Side-chain requirements of a minibinder against a Nocardiaceae monooxygenase

The binding site on the antibiotic biosynthesis monooxygenase from Nocardiaceae poses a problem of mixed chemistry. Its helices, strands and loops present nonpolar side chains beside charges and exposed backbone, so a binder has to cover greasy surface without leaving polar groups deprived of both water and a partner.

The target sequence is: MIAVIAELTIQEGKGADFESVFADLAAQIALHEPGNKQYQLVRSKAEPTSYRIFELYDDAAALELHGKSEHFRAAGQRLAPLLAAAPKIDYFEAV

The starting design, an 86-residue minibinder, is: GDRSAIEELNRRSRIQDRLARLMLRELRKAAPEMSEARARAIVRAFAFLTQPLSDMGDEEALREVAGQSGVPLEMLREVFRDAARQ

Predicted structure:
Amino acid sequence: MIAVIAELTIQEGKGADFESVFADLAAQIALHEPGNKQYQLVRSKAEPTSYRIFELYDDAAALELHGKSEHFRAAGQRLAPLLAAAPKIDYFEAV
Amino acid sequence: GDRSAIEELNRRSRIQDRLARLMLRELRKAAPEMSEARARAIVRAFAFLTQPLSDMGDEEALREVAGQSGVPLEMLREVFRDAARQ
Repeated sequence: MIAVIAELTIQEGKGADFESVFADLAAQIALHEPGNKQYQLVRSKAEPTSYRIFELYDDAAALELHGKSEHFRAAGQRLAPLLAAAPKIDYFEAV
Repeated sequence: GDRSAIEELNRRSRIQDRLARLMLRELRKAAPEMSEARARAIVRAFAFLTQPLSDMGDEEALREVAGQSGVPLEMLREVFRDAARQ
């Protein structure tokens, strides 16, 4: 099982837009990606422009399916203009 | 196996981080009148679109960022080429 932690910083005042795009993406993942086991957005209370996405996938094939999906590509196009910093993405073995 | 995939994805993530910093430097050289904030926004958009999980190729991402930012596509191609060479 593979875990992903994505750190995203969103432009001031764009949090609602970002959360809306994320909700649409998460719904599509739930519908189309049986190999995804978690896709959770969290926001820092101390720094409300700072977000993390916690993701779990069955294996590398599930990750590949996610990365190649039309819904991920479409969300990326909507999310890219909302960022205030380069995303930081780390991959882990889930134990 | 999954361990090998994880190592490769993390390796790609670190390369993308370095490329983003180099692209910012090259963009600021190519467009010195552009504000630092705008240059950073352009590079952030590109880096996000080309992250390790994404299926979007570099050329497609450059086209998308050009459209979003209004920066000429050929300038972004040159910036990417110069950054990638380093």

All structures and binding effects described here are computed rather than measured. Substitutions are always in the binder, and each variant is made from and compared with the working design, the best up to that point.

E64I replaces a glutamate in the third helix that rests against target Q77. It is predicted to strengthen binding greatly. Isoleucine meets the same residue, probably covering it without the cost of stripping water from a charge. E64I enters the working design.

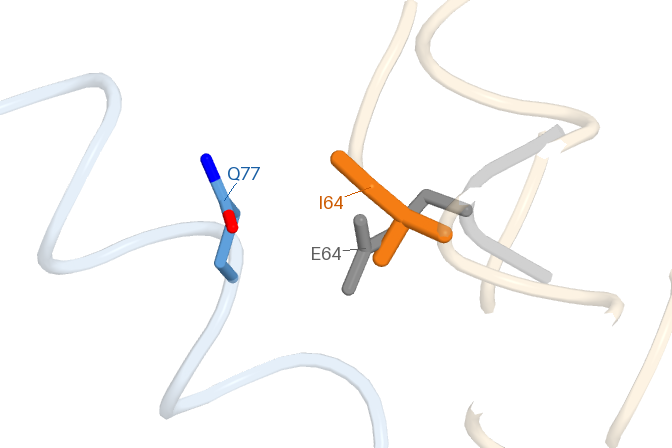
E64I beside target Q77, with the old side chain gray, the new one orange and the target blue. Throughout, dashed lines are the polar contacts of just the one model drawn; the text goes by what most predictions agree on, which may be fewer bonds.

R44Q/D55W alters an arginine that hydrogen-bonds to the backbone of target L83 and A84, and an aspartate that touches target K68 and forms a salt bridge with target R73. Predicted affinity is lower. Glutamine bonds to the backbone of target A84 and A85, while tryptophan lies against target E64, G67 and K68 without the salt bridge. Either substitution could be responsible.

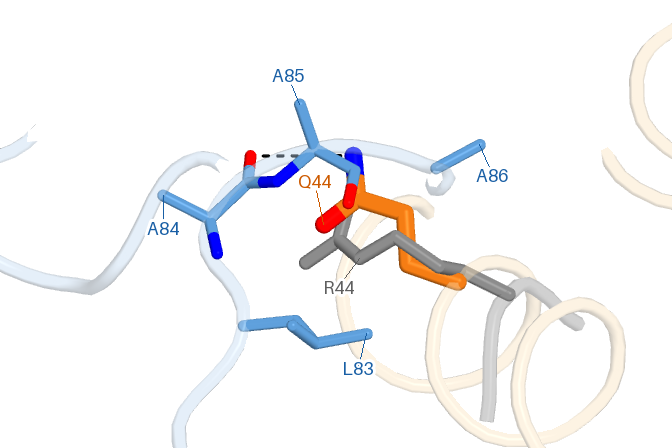
R44Q with target L83, A84, A85 and A86.

L49Q changes a second-helix leucine that contacts target Q77 and A80. By the model, this variant is far less likely to bind. No reliable bound arrangement emerges, though a polar amide plausibly suits this patch less well than leucine.

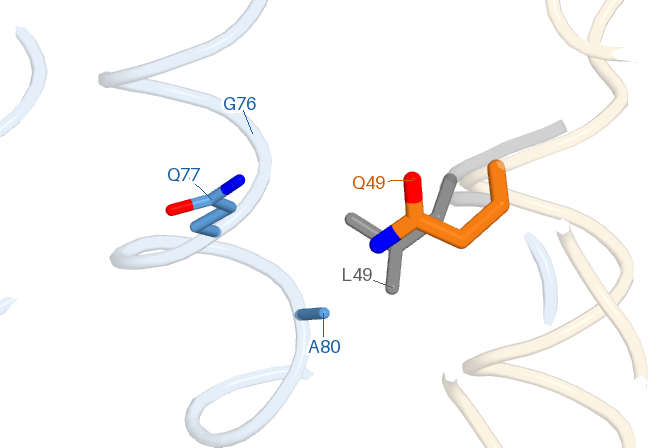
L49Q with target G76, Q77 and A80.

D55P exchanges the loop aspartate beside target K68 and R73 for proline. The modelled interaction gets much weaker. Proline makes no lasting contact, and its ring, which constrains the backbone, may distort the loop.

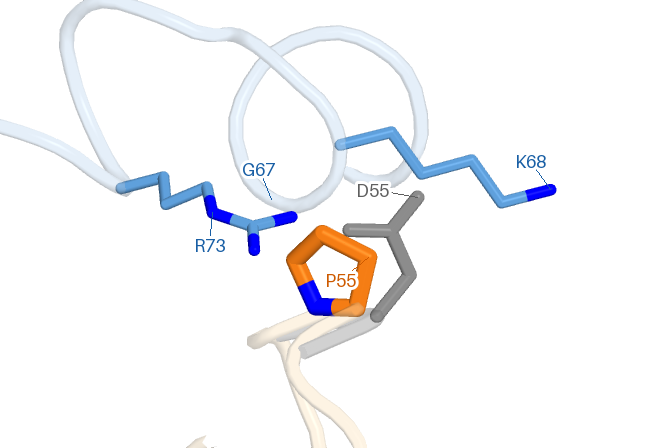
D55P with target G67, K68 and R73.

Q68E replaces a third-helix glutamine that hydrogen-bonds to the backbone of target Q77 and leans on target P81. Predicted affinity falls sharply. Glutamate loses the bond and only grazes the proline, perhaps because a negative charge is unwelcome near backbone carbonyls.

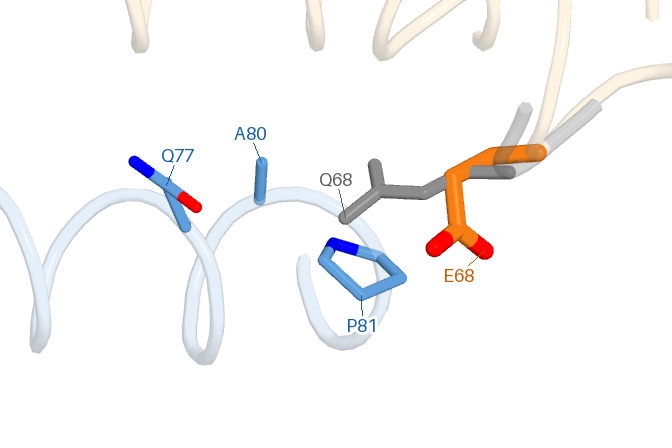
Q68E with target Q77, A80 and P81.

I6F enlarges a first-helix residue seated against target I2, Y91, F92 and E93. This is predicted to weaken binding greatly. Phenylalanine loses contact with target Y91, and binder D2 loses its hydrogen bond to target M1, suggesting that the ring fits poorly and shifts the helix.

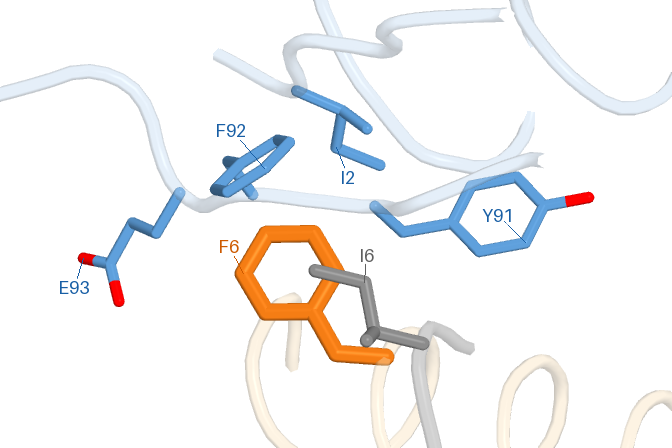
I6F with target I2, Y91, F92 and E93.

L53D puts an acid in place of the loop leucine that touches target L63 and Y91. The modelled interaction becomes far weaker. Aspartate keeps those neighbors but lies near target E55, and the likely repulsion appears to outweigh new hydrogen bonds from binder N10 and S13.

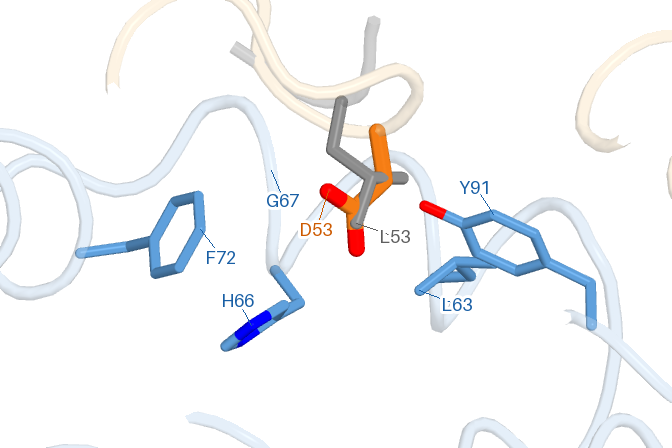
L53D with target L63, F72 and Y91.

L53G/G67K removes that same leucine side chain and adds lysine at a third-helix position with no stable target contact. Predicted affinity is much lower. Glycine only brushes target G67 and Y91, and lysine finds no steady partner. Lost packing is the likelier cause, although neither substitution is tested alone.

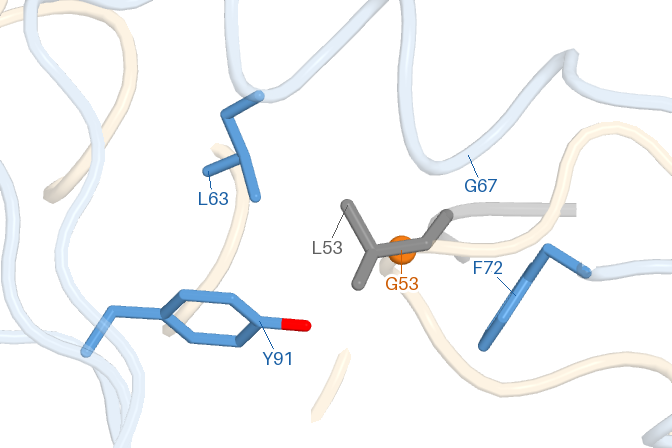
L53G with target L63, G67, F72 and Y91.

R44E reverses the charge of the second-helix arginine lying along target L83 to A86. The variant is much less likely to bind, by the model. Glutamate still touches target A85 and A86 but makes no backbone hydrogen bonds, and its charge may sit badly against the loop's carbonyls.

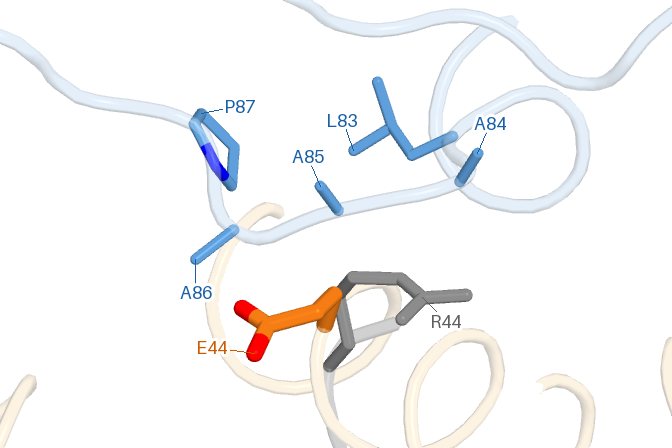
R44E with target L83 to P87.

A45I/F48L changes an alanine that skims target A80 and a phenylalanine nestled among target G76, L79, A80, L83 and P87. The pair is predicted to weaken binding severely. Without a dependable model of the complex, the cause stays open: leucine may underfill the hollow, or isoleucine may crowd its edge.

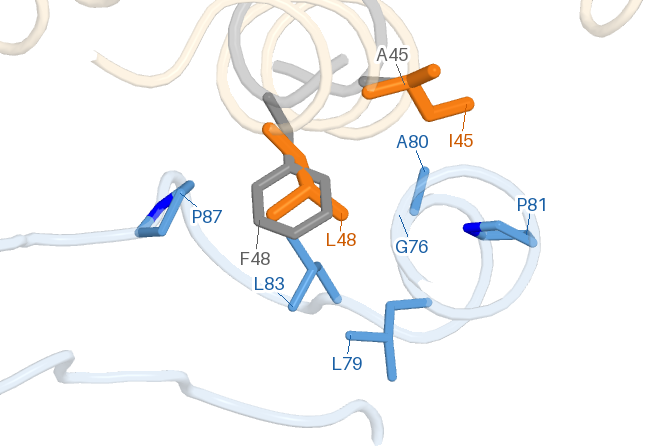
A45I/F48L with target G76, L79, A80, L83 and P87.

R44G/L53H replaces both the arginine bonded to target L83 and A84 and the leucine against target L63 and Y91. Predicted affinity is much higher. Histidine keeps leucine's contacts, reaches target F72 and hydrogen-bonds to target Y91, while glycine scarcely meets the target loop. Binder N10 and S13 gain hydrogen bonds to the backbone of target Y91 and I89, respectively. The ring may fit better, or removing arginine may let the binder settle differently. Both substitutions join E64I in the working design.

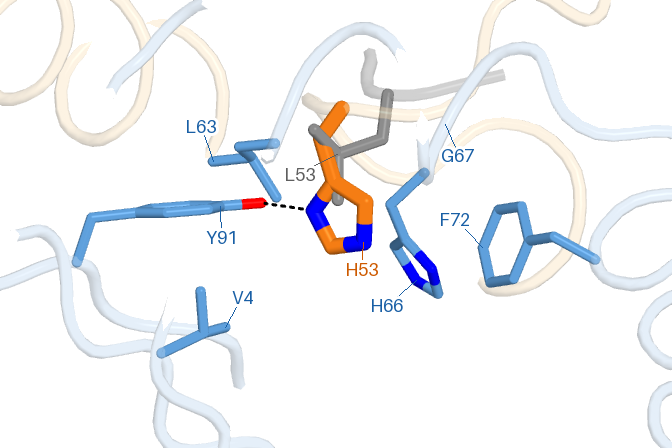
L53H with target V4, L63, F72 and Y91.

A41T modifies a second-helix alanine that meets target A84 through packing and a hydrogen bond between backbones. The modelled interaction is essentially unchanged. Threonine loses the bond but adds contact with target Q11, possibly an even trade. It is not carried forward.

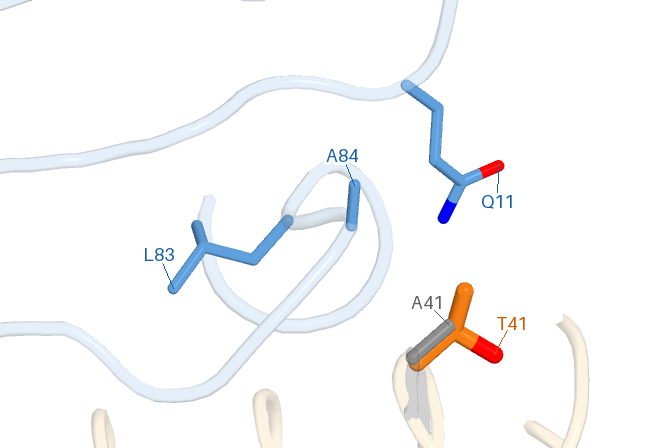
A41T with target Q11, L83 and A84.

Q68W substitutes tryptophan for the glutamine contacting target Q77 and P81. Predicted affinity stays about level, and glutamine is retained. Tryptophan covers the proline without the hydrogen bond, and binder R14 gains a salt bridge with target D90. The bond thus seems replaceable, which points to charge or lost packing as the difficulty with Q68E.

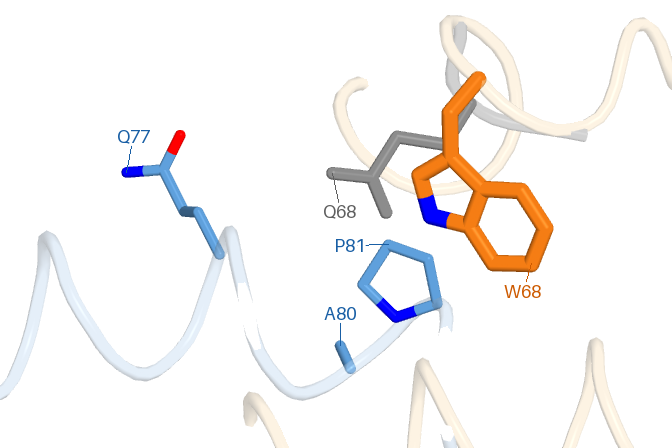
Q68W with target Q77, A80 and P81.

F48Y/E60K adds a hydroxyl to the ring in the hollow, which now also touches target L8, and reverses the charge of a glutamate paired with target R73. By the model, binding is about as likely as before, and neither substitution is kept. Tyrosine preserves the ring's contacts, while lysine sits near the like-charged arginine. The salt bridge may matter little, unless tyrosine offsets its loss.

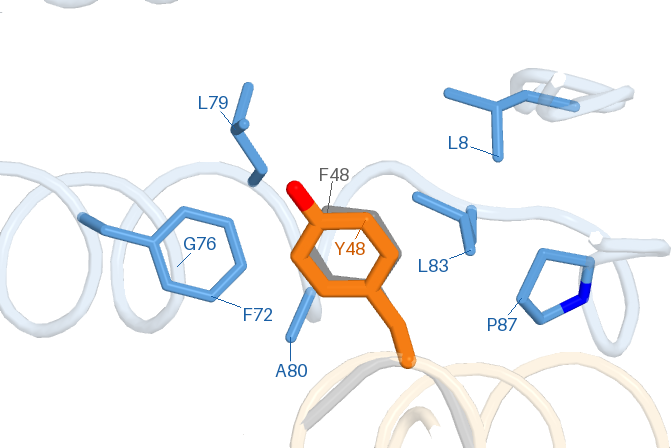
F48Y with target L8, G76, L79, A80, L83 and P87.

A47F enlarges a second-helix alanine resting on target A86. Predicted affinity hardly moves, so alanine stays. The ring only glances off target A86 and P87, apparently burying little extra surface.

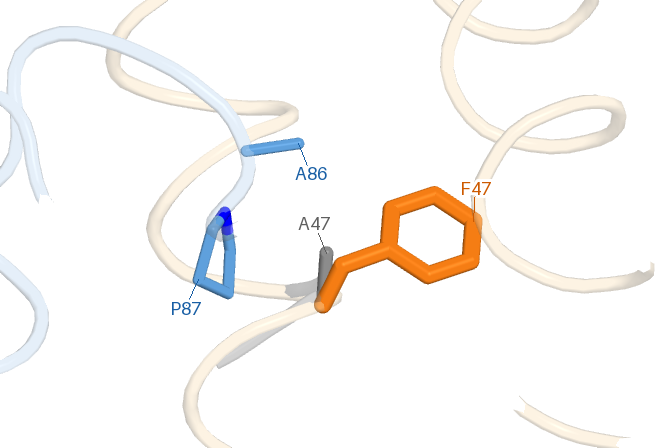
A47F with target A86 and P87.

F48W/D55E enlarges both the aromatic residue in the hollow and the acid paired with target R73. The modelled interaction is about as strong, leaving the working design as it is. Tryptophan keeps the ring's contacts and hydrogen-bonds to the backbone of target G76, while glutamate touches target K68 but loses the salt bridge. The effects may be small or may cancel.

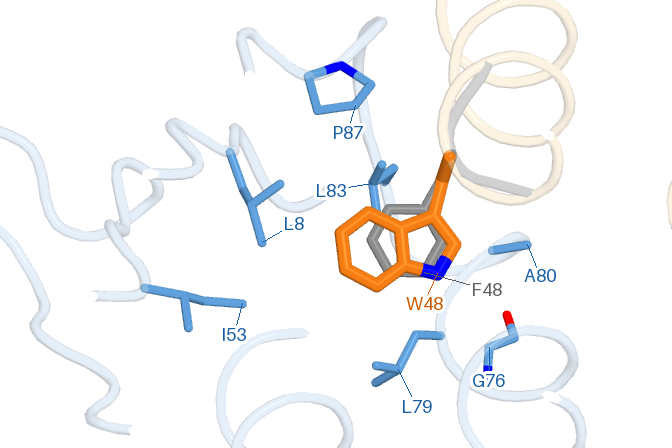
F48W with target L8, I53, G76, L79, L83 and P87.

H53T/D55Q changes the histidine against target L63, F72 and Y91 and the aspartate against target K68 and R73. The pair is predicted to leave binding much the same and is not adopted. Threonine retains target L63 and Y91, and glutamine retains target K68. Neither the histidine's hydrogen bond nor the aspartate's salt bridge therefore seems essential, which cautions against crediting histidine alone for the earlier gain.

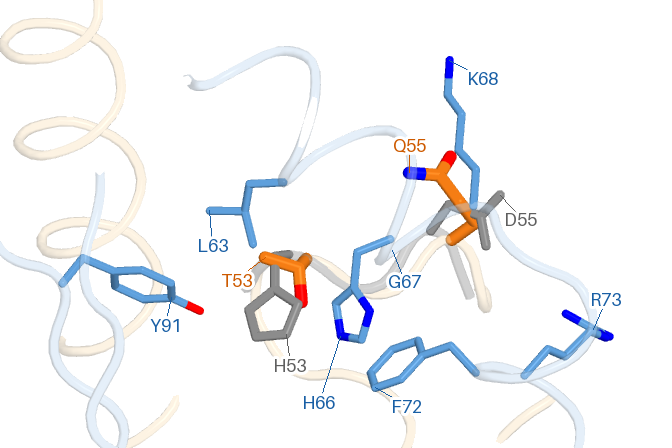
H53T/D55Q with target L63, K68, F72, R73 and Y91.

N10I replaces a first-helix asparagine that lies against target Y91 and hydrogen-bonds to its backbone. Predicted affinity is similar, and asparagine remains. Isoleucine loses the bond and hardly reaches the tyrosine, so the contacts do not explain this tolerance.

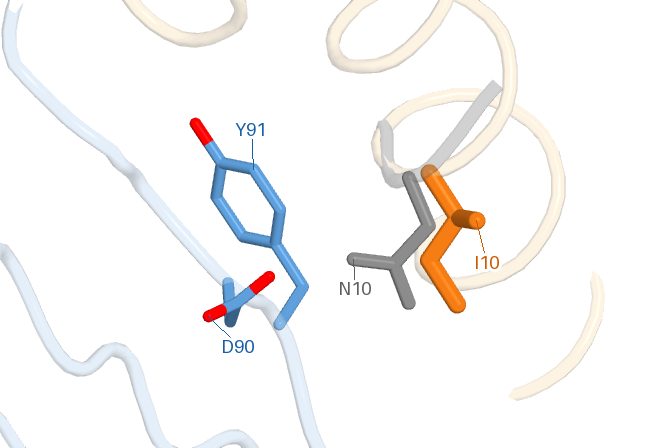
N10I with target D90 and Y91.

The best design overall carries R44G/L53H/E64I. Its interface is modelled with confidence, and its predicted affinity is far higher than that of the starting design.

Its sequence is: GDRSAIEELNRRSRIQDRLARLMLRELRKAAPEMSEARARAIVGAFAFLTQPHSDMGDEEALRIVAGQSGVPLEMLREVFRDAARQ

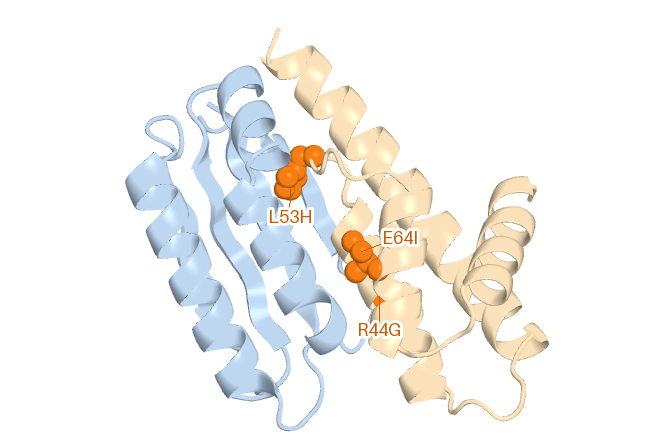
The whole final complex, with the target pale blue, the binder pale orange and the side chains of R44G/L53H/E64I as orange spheres.

The predictions favor a binder carried by well-fitted, mostly nonpolar packing. Binder position 48 suits an aromatic ring in the hollow around target L79 and L83, with phenylalanine, tyrosine and tryptophan all accommodated. Leucine is preferred to glutamine at binder position 49, isoleucine to phenylalanine at 6, and isoleucine to glutamate at 64. Against target L63 and Y91, binder position 53 suits an uncharged side chain such as histidine or threonine, both of which are tested only alongside glycine at 44.

The predictions disfavor acids at binder positions 44, 53 and 68 and proline at 55, along with the pairs R44Q/D55W, L53G/G67K and A45I/F48L. Salt bridges to target R73 appear replaceable, and extra bulk at binder positions 41, 47 and 68 brings no predicted benefit.